Our target is the nicotinamide-nucleotide amidohydrolase PncC from Flavobacteriales: MNSIELQKKLLEYISKSLMSTDETISIVESVTSGCLQLAFSQMPNASLFYKGGMTAYTILEKVRLLNVDREEAEECNCVSENITEVMALNVAKLFESDWSIATTGYCLPIRNSEYKIFAYFSFAYKGEVILTKKLELHPKTQALNAQLYYTEFILGCFKSEINKMLILK

And here is our starting design, a 75-residue minibinder: MILDLEDEEFRPYREIIFDGVTSQLIEAEDNGDTLTFTFRLRKGDGEWKERELEVEDLSELPSELAELFQDFIEE

The predicted pose of the binder on its target:
């Protein structure tokens, strides 16, 4: 049986890194629909750094809860660099966390995505966006596999970014 | 043992585009205790270069590939 497993060593690394600086993190996701939140809840000692998270799935909820600009969201179906960055900045304000991760995108190849599957993700740190990237997967990827792949890939990138911050300090 | 790349579990890896780099899985091998994946990567329309990743489990591959992309981008 193929398992939906989160990589244990990666989760342990992120946990140790956040605890080493006494920093906290919050999560907001759309396309990954709880997978990032699950990953953080599985980390050792999560209650010491994981402030919480949300899934903001529709335009209305992104506007209402995260102050995303409604007109912009309607123009791009909530999938853009800028919307992802706004989500990251505002979830960090909402939870009063040092770090945040935001993601939005597509796990199905539909007309709005021009039949591609891709996601934007953004990291914010202490009120500033530090990274925003786009990840595109093969359009025949099954939706659940895309969600899990986005999650694990984003966490790999986060490991790299937090490690850069540790070296600079 | 060389694995069949047409299996659905390898479909996400057929082509991934990140930060101007394209990767394509070209071989997967089951070594018993580990799995070895061979990718080819290129920046834009540049030359393909091959890289290998060895993992104990398929679930490790997405995060390991994220690190491979970052290393390749910095080369």
């Amino acid at each position: 049986m193929n398992s939906i497993e989160l990589q244990k060593k990666l989760l342990e690394y992120i946990s140790k890194s956040l605890m080493s600086t006494d920093e906290t993190i919050s999560i907001v996701e759309s396309v990954t629909s709880g997978c990032l939140q699950l990953a953080f809840s599985q980390m050792p000692n999560a209650s010491l750094f994981y402030k919480g998270g949300m899934t903001a799935y529709t335009i209305l909820e992104k506007v209402r809860l995260l102050n995303v600009d409604r007109e912009e969201a309607e123009e791009c179906n909530c999938v853009s660099e800028n919307i992802t960055e706004v989500m990251a900045l505002n979830v960090a304000k909402l939870f009063e966390s040092d770090w945040s991760i935001a993601t939005t995108g597509y796990c199905l190849p539909i007309r709005n995505s021009e039949y591609k599957i891709f996601a934007y993700f953004s990291f914010a740190y202490k009120g500033e966006v530090i990274l925003t990237k786009k990840l595109e997967l093969h359009p025949k990827t099954q939706a659940l596999n895309a969600q899990l792949y986005y999650t694990e890939f984003i966490l790999g990138c986060f490991k790299s970014e937090i490690n850069k911050m540790l070296i600079l300090k | 043992m060389i694995l069949d790349l047409e299996d659905e579990e390898f479909r996400p890896y057929r082509e991934i585009i990140f930060d101007g780099v394209t990767s394509q899985l070209i071989e997967a091998e089951d070594n018993g205790d580990t799995l070895t994946f061979t990718f080819r990567l290129r920046k834009g329309d540049g030359e393909w270069k091959e890289r290998e990743l060895e993992v104990e489990d398929l679930s490790e591959l997405p995060s390991e590939l994220a690190e491979l992309f970052q290393d390749f981008i910095e080369e």

Let's look at the site. The binder's first strand and the loop before it run alongside a target strand, making backbone hydrogen bonds to target E136 and H138. Beside this lies a largely hydrophobic surface, formed by target F121, L135 and L137 on strands and Y149 and F153 on a helix. The binder's first helix meets the target loop around T141, while its second lies against the target helix.

Every structure and outcome here is computed rather than measured. Each mutant is made from, and compared with, the best design so far, which I'll call the working design.

## Mutant 1: E9K+P62R

If the binder is given E9K+P62R, it is predicted to bind the target worse. Position 9, in the binder's first helix, has no stable contact either way. P62, in the second helix, rests against target Y149 and E152. Arginine keeps both contacts and adds a salt bridge to E152, while binder R11 loses touch with target T141. Perhaps a long, charged side chain fits poorly here, though we can't separate the two mutations. We keep the starting design.

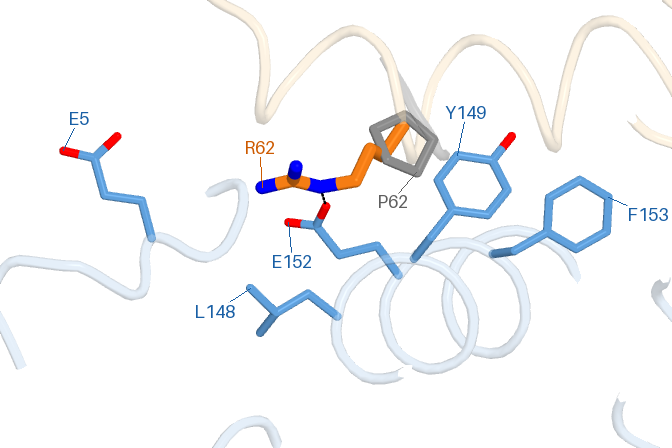
Here is P62R near target Y149, E152 and F153, with the old side chain gray, the new one orange and target residues blue. These views use one predicted model apiece and draw its polar contacts as dashes; the text goes by what most predictions agree on, which may be fewer bonds.

## Mutant 2: E9N

With E9N, predicted binding holds steady. Neither glutamate nor asparagine settles against the target, so removing this charge plausibly matters little. We stay with E9.

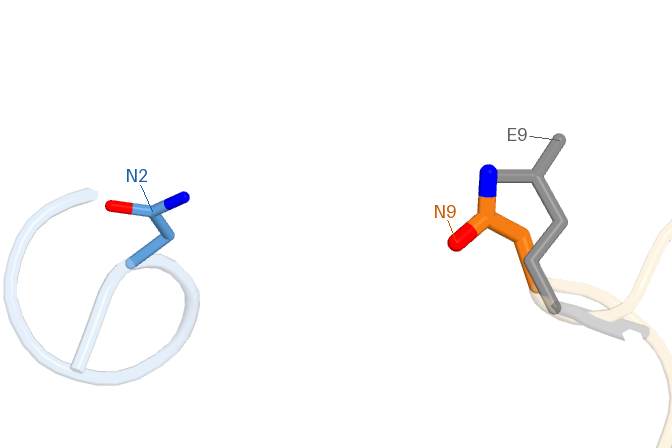
E9N is shown with target N2.

## Mutant 3: P12A

When introduced into this binder, P12A improves predicted binding. Both proline and alanine lie against target T141, so the contacts don't explain the gain. Alanine generally suits a helix better than proline, and may let the first helix settle more comfortably. This becomes the working design.

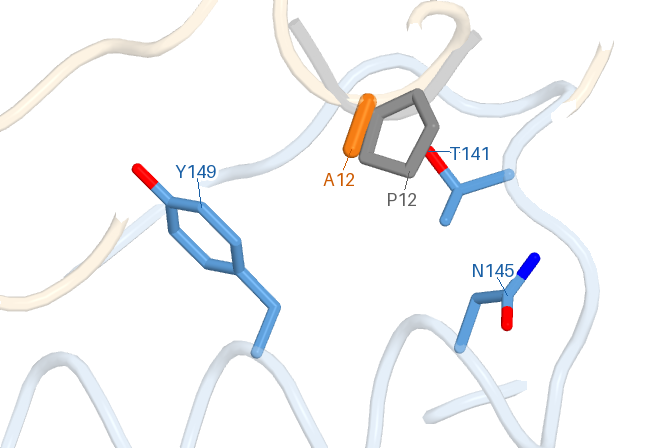
P12A is shown with target T141, N145 and Y149.

## Mutant 4: R11M+I17K

Introduced into the working design, R11M+I17K produces a gain in modelled binding. In the first helix, methionine touches target K140 and T141, as arginine did. On the strand, lysine keeps isoleucine's packing and backbone hydrogen bond with target E136.

The contacts are unchanged, but electrostatics offers a possible reason: a positive charge disappears beside target K140, and another appears beside the acidic E136. We can't credit either mutation alone, and both go forward.

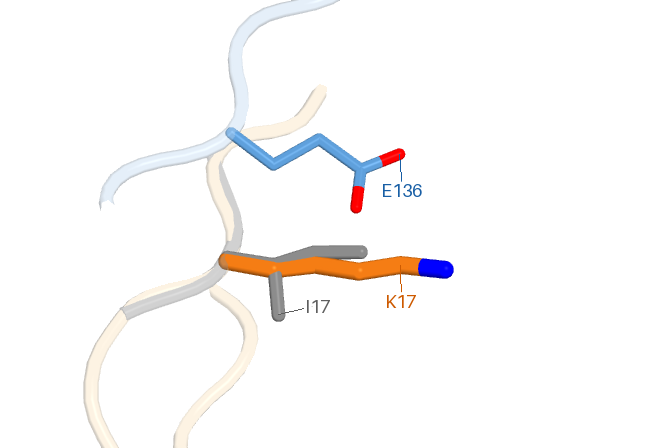
I17K appears beside target E136.

## Mutant 5: F18T+Q70M

The F18T+Q70M mutant's predicted affinity is lower than the working design's. F18 reaches from the binder's strand into a pocket of target F121, K133, L135 and F153. Threonine retains only L135, adding a hydrogen bond to the backbone of target K134. In the second helix, Q70M trades a hydrogen bond with target S160 for packing against L131, K133, C157, S160 and E161.

My reading is that this new packing can't make up for emptying the pocket. We keep neither mutation.

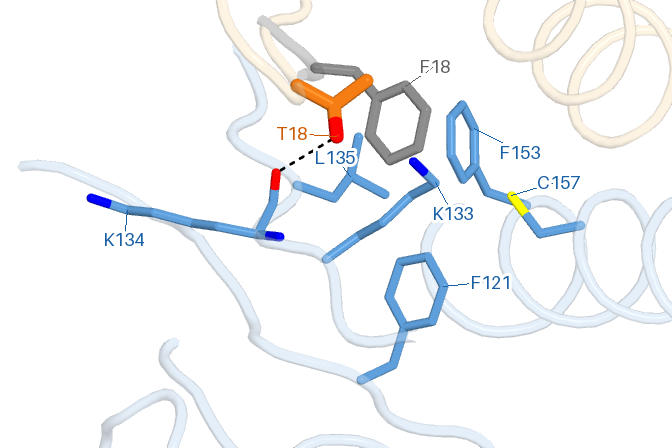
F18T is shown among target F121, K133, K134, L135 and F153.

## Mutant 6: S59G+P62E

The S59G+P62E mutant is predicted to bind less avidly than the working design. Both positions are in the second helix. Serine only grazes target E5 and E152, and glycine only grazes Q7 and E152. Glutamate keeps proline's contacts with target Y149 and E152, but puts one acid beside another. That repulsion, or glycine loosening the helix, could explain the loss. We drop the pair.

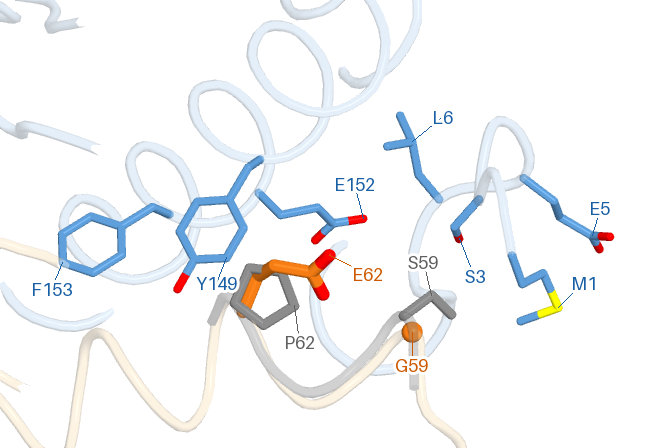
P62E and S59G appear with target residues including E5, Y149 and E152.

## Mutant 7: A12Q

If we give the binder A12Q, it is expected to bind worse. Alanine sits against target T141, whereas glutamine lies against Y149 instead, and binder M11 picks up target H138. Since this mutation stands alone, we can assign the loss to it, and infer that the spot beside the target loop prefers something small. Alanine stays.

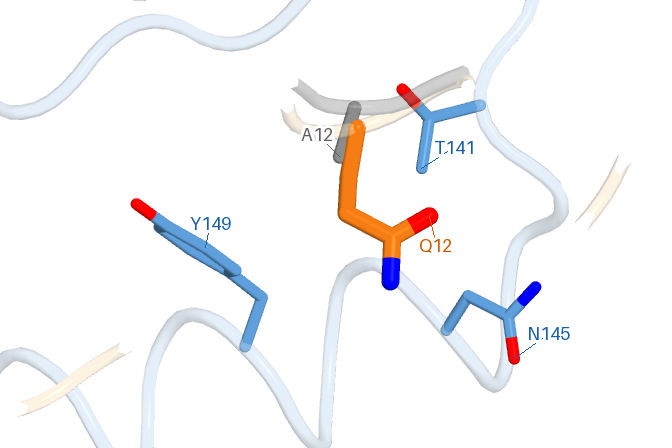
A12Q is shown with target T141, N145 and Y149.

## Mutant 8: D57K

With D57K, computed binding stays about level. In a binder loop, aspartate sits near the similarly charged target E5, and lysine turns that pairing into a salt bridge. Why no gain? Possibly water screens the charges between these two loops, leaving the bridge worth little. We retain D57.

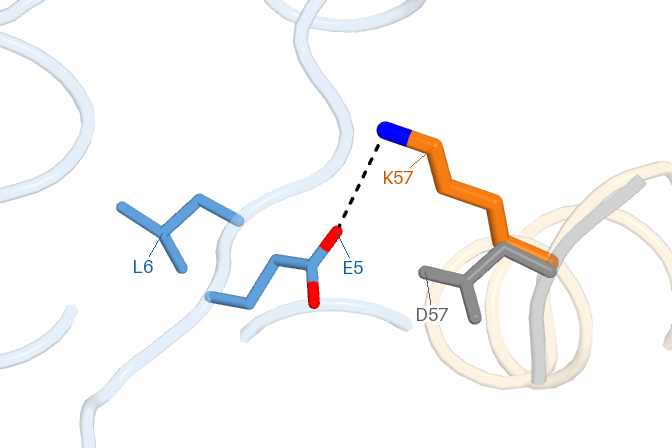
D57K appears near target E5 and L6.

## Mutant 9: I16T+S59Q

When introduced together, I16T+S59Q improves predicted binding. On the binder's strand, isoleucine contacts target L137 and Y149. Threonine gives up L137, but stays against Y149 and hydrogen-bonds to it. Glutamine at 59, like serine, only brushes the target. Elsewhere, binder M11 gains target H138 and binder P62 gains F153, while binder E67 loses its salt bridge to K159.

A hydroxyl partner for the tyrosine is an attractive explanation, although this mutant doesn't isolate I16T. Both mutations join the working design.

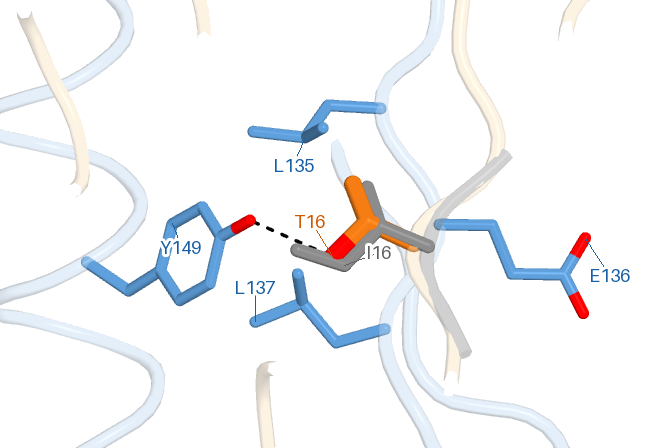
I16T is shown with target L135, E136, L137 and Y149.

## Mutant 10: E15L+P62A

Introduced into the working design, E15L+P62A produces no net change in predicted binding. Leucine, in the loop before the strand, keeps the backbone hydrogen bond to target H138 and adds packing there, as binder R14 loses its own. Alanine at 62 holds target Y149 and E152 but releases F153. Other contacts appear, including a salt bridge from binder E60 to target K9, so gains and losses may cancel. Neither mutation is kept.

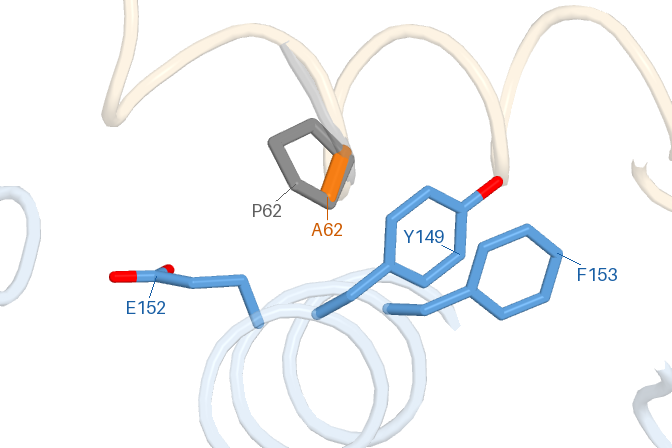
P62A appears against target Y149, E152 and F153.

## Mutant 11: E8P+P62A

The E8P+P62A mutant's modelled affinity seems about the same as the working design's. In the first helix, E8 rests on target Q142, whereas proline only skims Q142 and N145. Alanine at 62 again loses target F153, and binder A12 gains a backbone hydrogen bond to target T141. So alanine at 62 looks tolerable in two different pairings, but we carry neither forward.

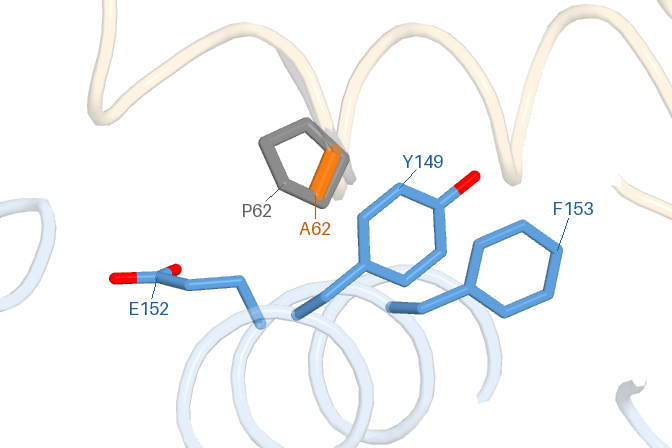
This mutant's P62A is shown with target Y149, E152 and F153.

## Mutant 12: L58E+Q70I

The L58E+Q70I mutant is predicted to bind about as well as the working design. Position 58, in the second helix, makes no lasting target contact before or after, and by now Q70 has none either. Isoleucine reaches target C157, and binder E67 and E74 form salt bridges with target K159 and K164. These additions at the edge of the site apparently count for little, and we pass them over.

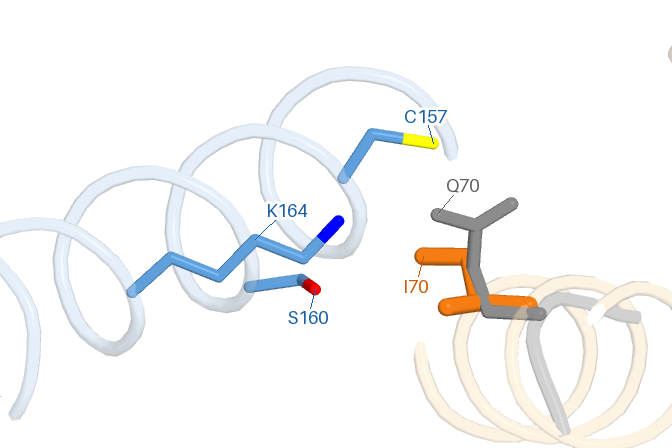
Q70I appears with target C157, S160 and K164.

## Mutant 13: E8P+Q70I

If the binder is given E8P+Q70I, it is expected to bind no differently. Proline again loosens the contact with target Q142, and isoleucine again finds target C157. Each has now appeared in two neutral pairs, which suggests that neither matters much. The working design stands.

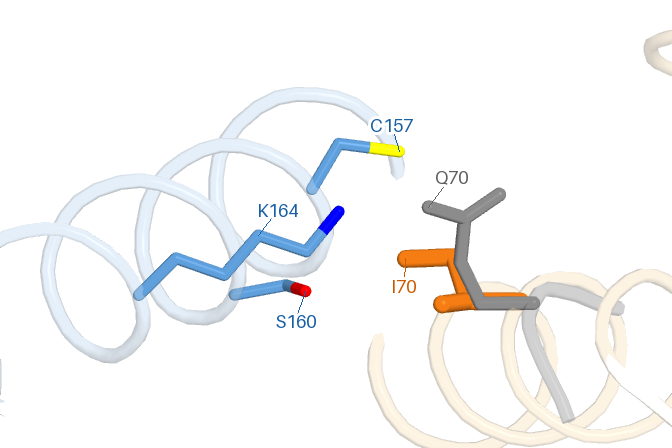
This mutant's Q70I is shown near target C157, S160 and K164.

## Mutant 14: E56D

With E56D, modelled binding holds steady. Glutamate in this binder loop forms a salt bridge to target K9, which the shorter aspartate hardly reaches. This mirrors D57K: making or breaking a bridge from this loop seems to have little effect. We leave E56 in place.

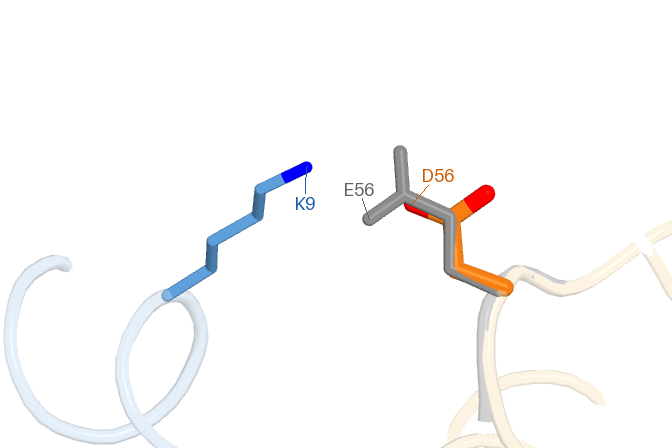
E56D appears beside target K9.

## Mutant 15: A12K+F18Y

When introduced into this binder, A12K+F18Y impairs predicted binding. Lysine touches target T141 and Y149, as alanine now does, and tyrosine keeps all of phenylalanine's pocket partners. However, binder M11 loses target T141, and binder P62 loses F153. Lysine's bulk may shift the binder, or tyrosine's hydroxyl may be costly to bury; we can't tell which. Both are discarded.

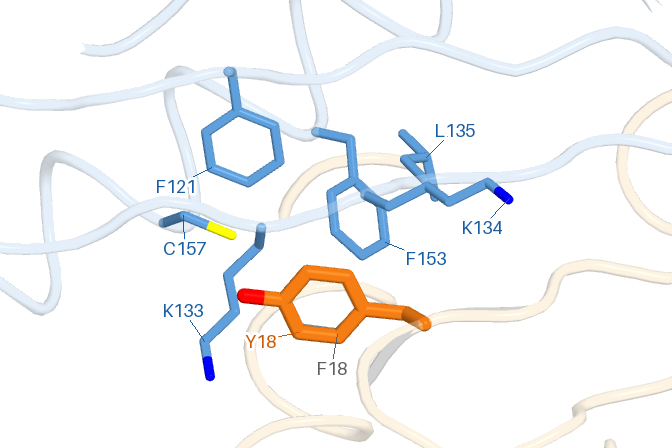
F18Y is shown among target F121, K133, L135 and F153.

## Mutant 16: I2K

Introduced into the working design, I2K produces no net change in computed binding. This loop position near the binder's N-terminus doesn't engage the target with either side chain, which probably explains the indifference. We keep I2.

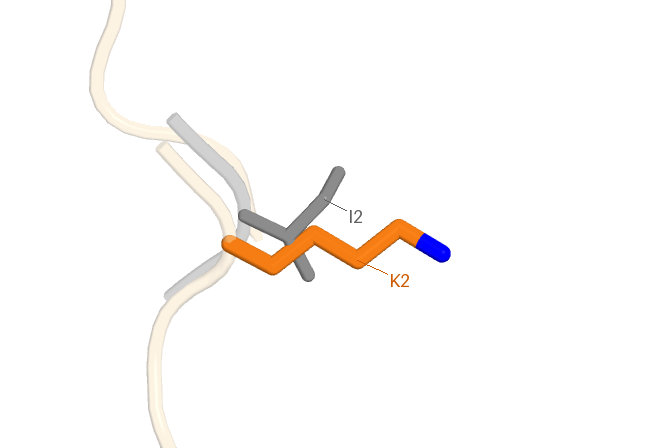
I2K is shown with no target residue close enough to draw.

## Mutant 17: A12F+F18I

The A12F+F18I mutant's predicted affinity is far lower than the working design's. Phenylalanine at 12 adds target N145 to alanine's T141 and Y149, while isoleucine at 18 no longer reaches target F121. Packing also disappears between binder M11, T16 and P62 and target H138, Y149 and F153, respectively.

Plausibly, we've overfilled a tight spot and underfilled a pocket at once, though their shares of the loss are unknown. We take neither mutation.

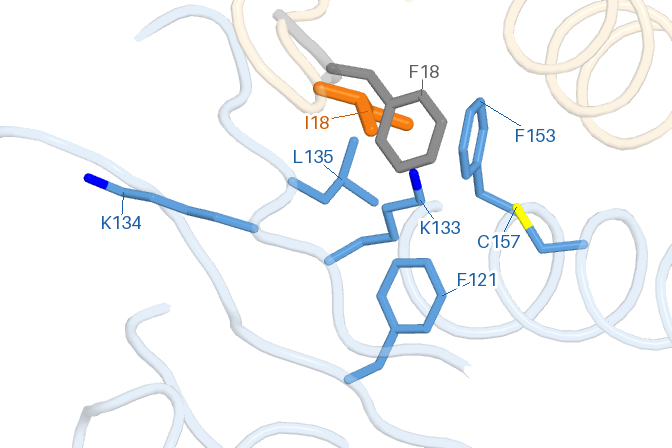
F18I appears among target F121, K133, L135 and F153.

## Mutant 18: E60W+A66I

The E60W+A66I mutant is expected to bind far less avidly than the working design. Both mutations enlarge side chains in the second helix. Tryptophan keeps target Q7 and adds K9, while isoleucine keeps target F153 and adds G156. Meanwhile, binder P62 comes away from target Y149 and F153, and binder E56 loses its bridge to K9. The extra bulk, at either position or both, may wedge the helices apart. We reject the pair.

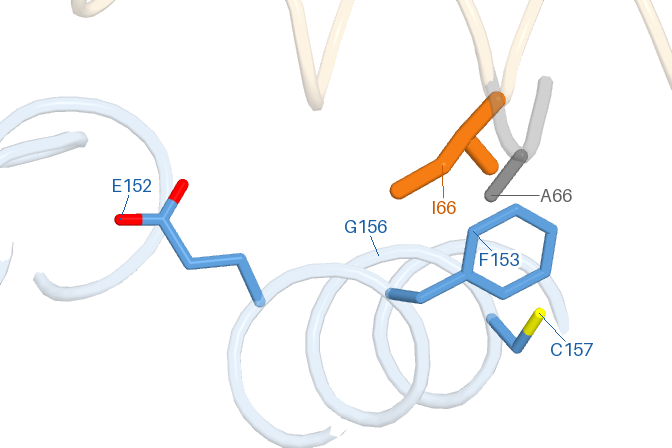
A66I is shown with target E152, F153, G156 and C157.

## What this target wants

The best design overall carries R11M+P12A+I16T+I17K+S59Q. It is predicted to bind far better than the start, and its interface is modelled with confidence.

Here is its sequence: MILDLEDEEFMAYRETKFDGVTSQLIEAEDNGDTLTFTFRLRKGDGEWKERELEVEDLQELPSELAELFQDFIEE

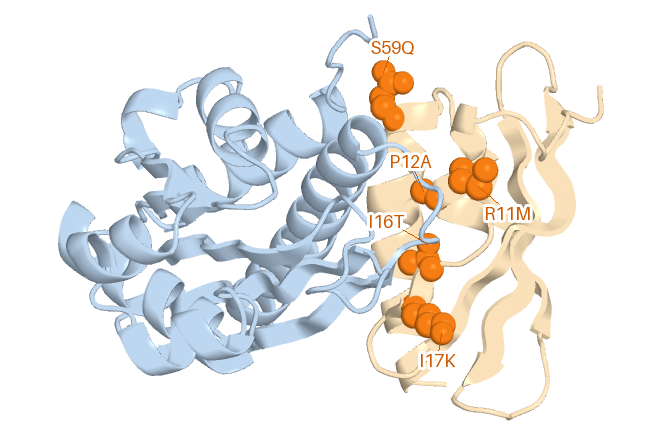
The whole final complex shows the target in pale blue and the binder in pale orange, with side chains that differ from the start as orange spheres.

So what do the predictions favor? First, a binder backbone that pairs with target H138 and E136 through positions 15 and 17. Along that stretch, they favor phenylalanine at 18, filling the pocket of target F121, K133, L135 and F153. Every replacement there fares worse, though always alongside another mutation. Threonine at 16, hydrogen-bonded to target Y149, and lysine at 17, beside target E136, each belong to a favorable pair.

Second, they favor a close fit for both binder helices. In the first, that means alanine at 12, our clearest single result, with methionine at 11 lying along the target loop. In the second, it appears to mean compact residues, proline or alanine at 62 and alanine at 66, with F69 resting against target F153.

Finally, the predictions argue against larger residues at binder position 12 and, on the evidence of paired mutations, against charge at 62 or added bulk at 60 and 66 together. Peripheral salt bridges make little difference, and several mutants add contacts yet lose predicted binding. The priority appears to be a filled pocket and small side chains where the helices meet the target.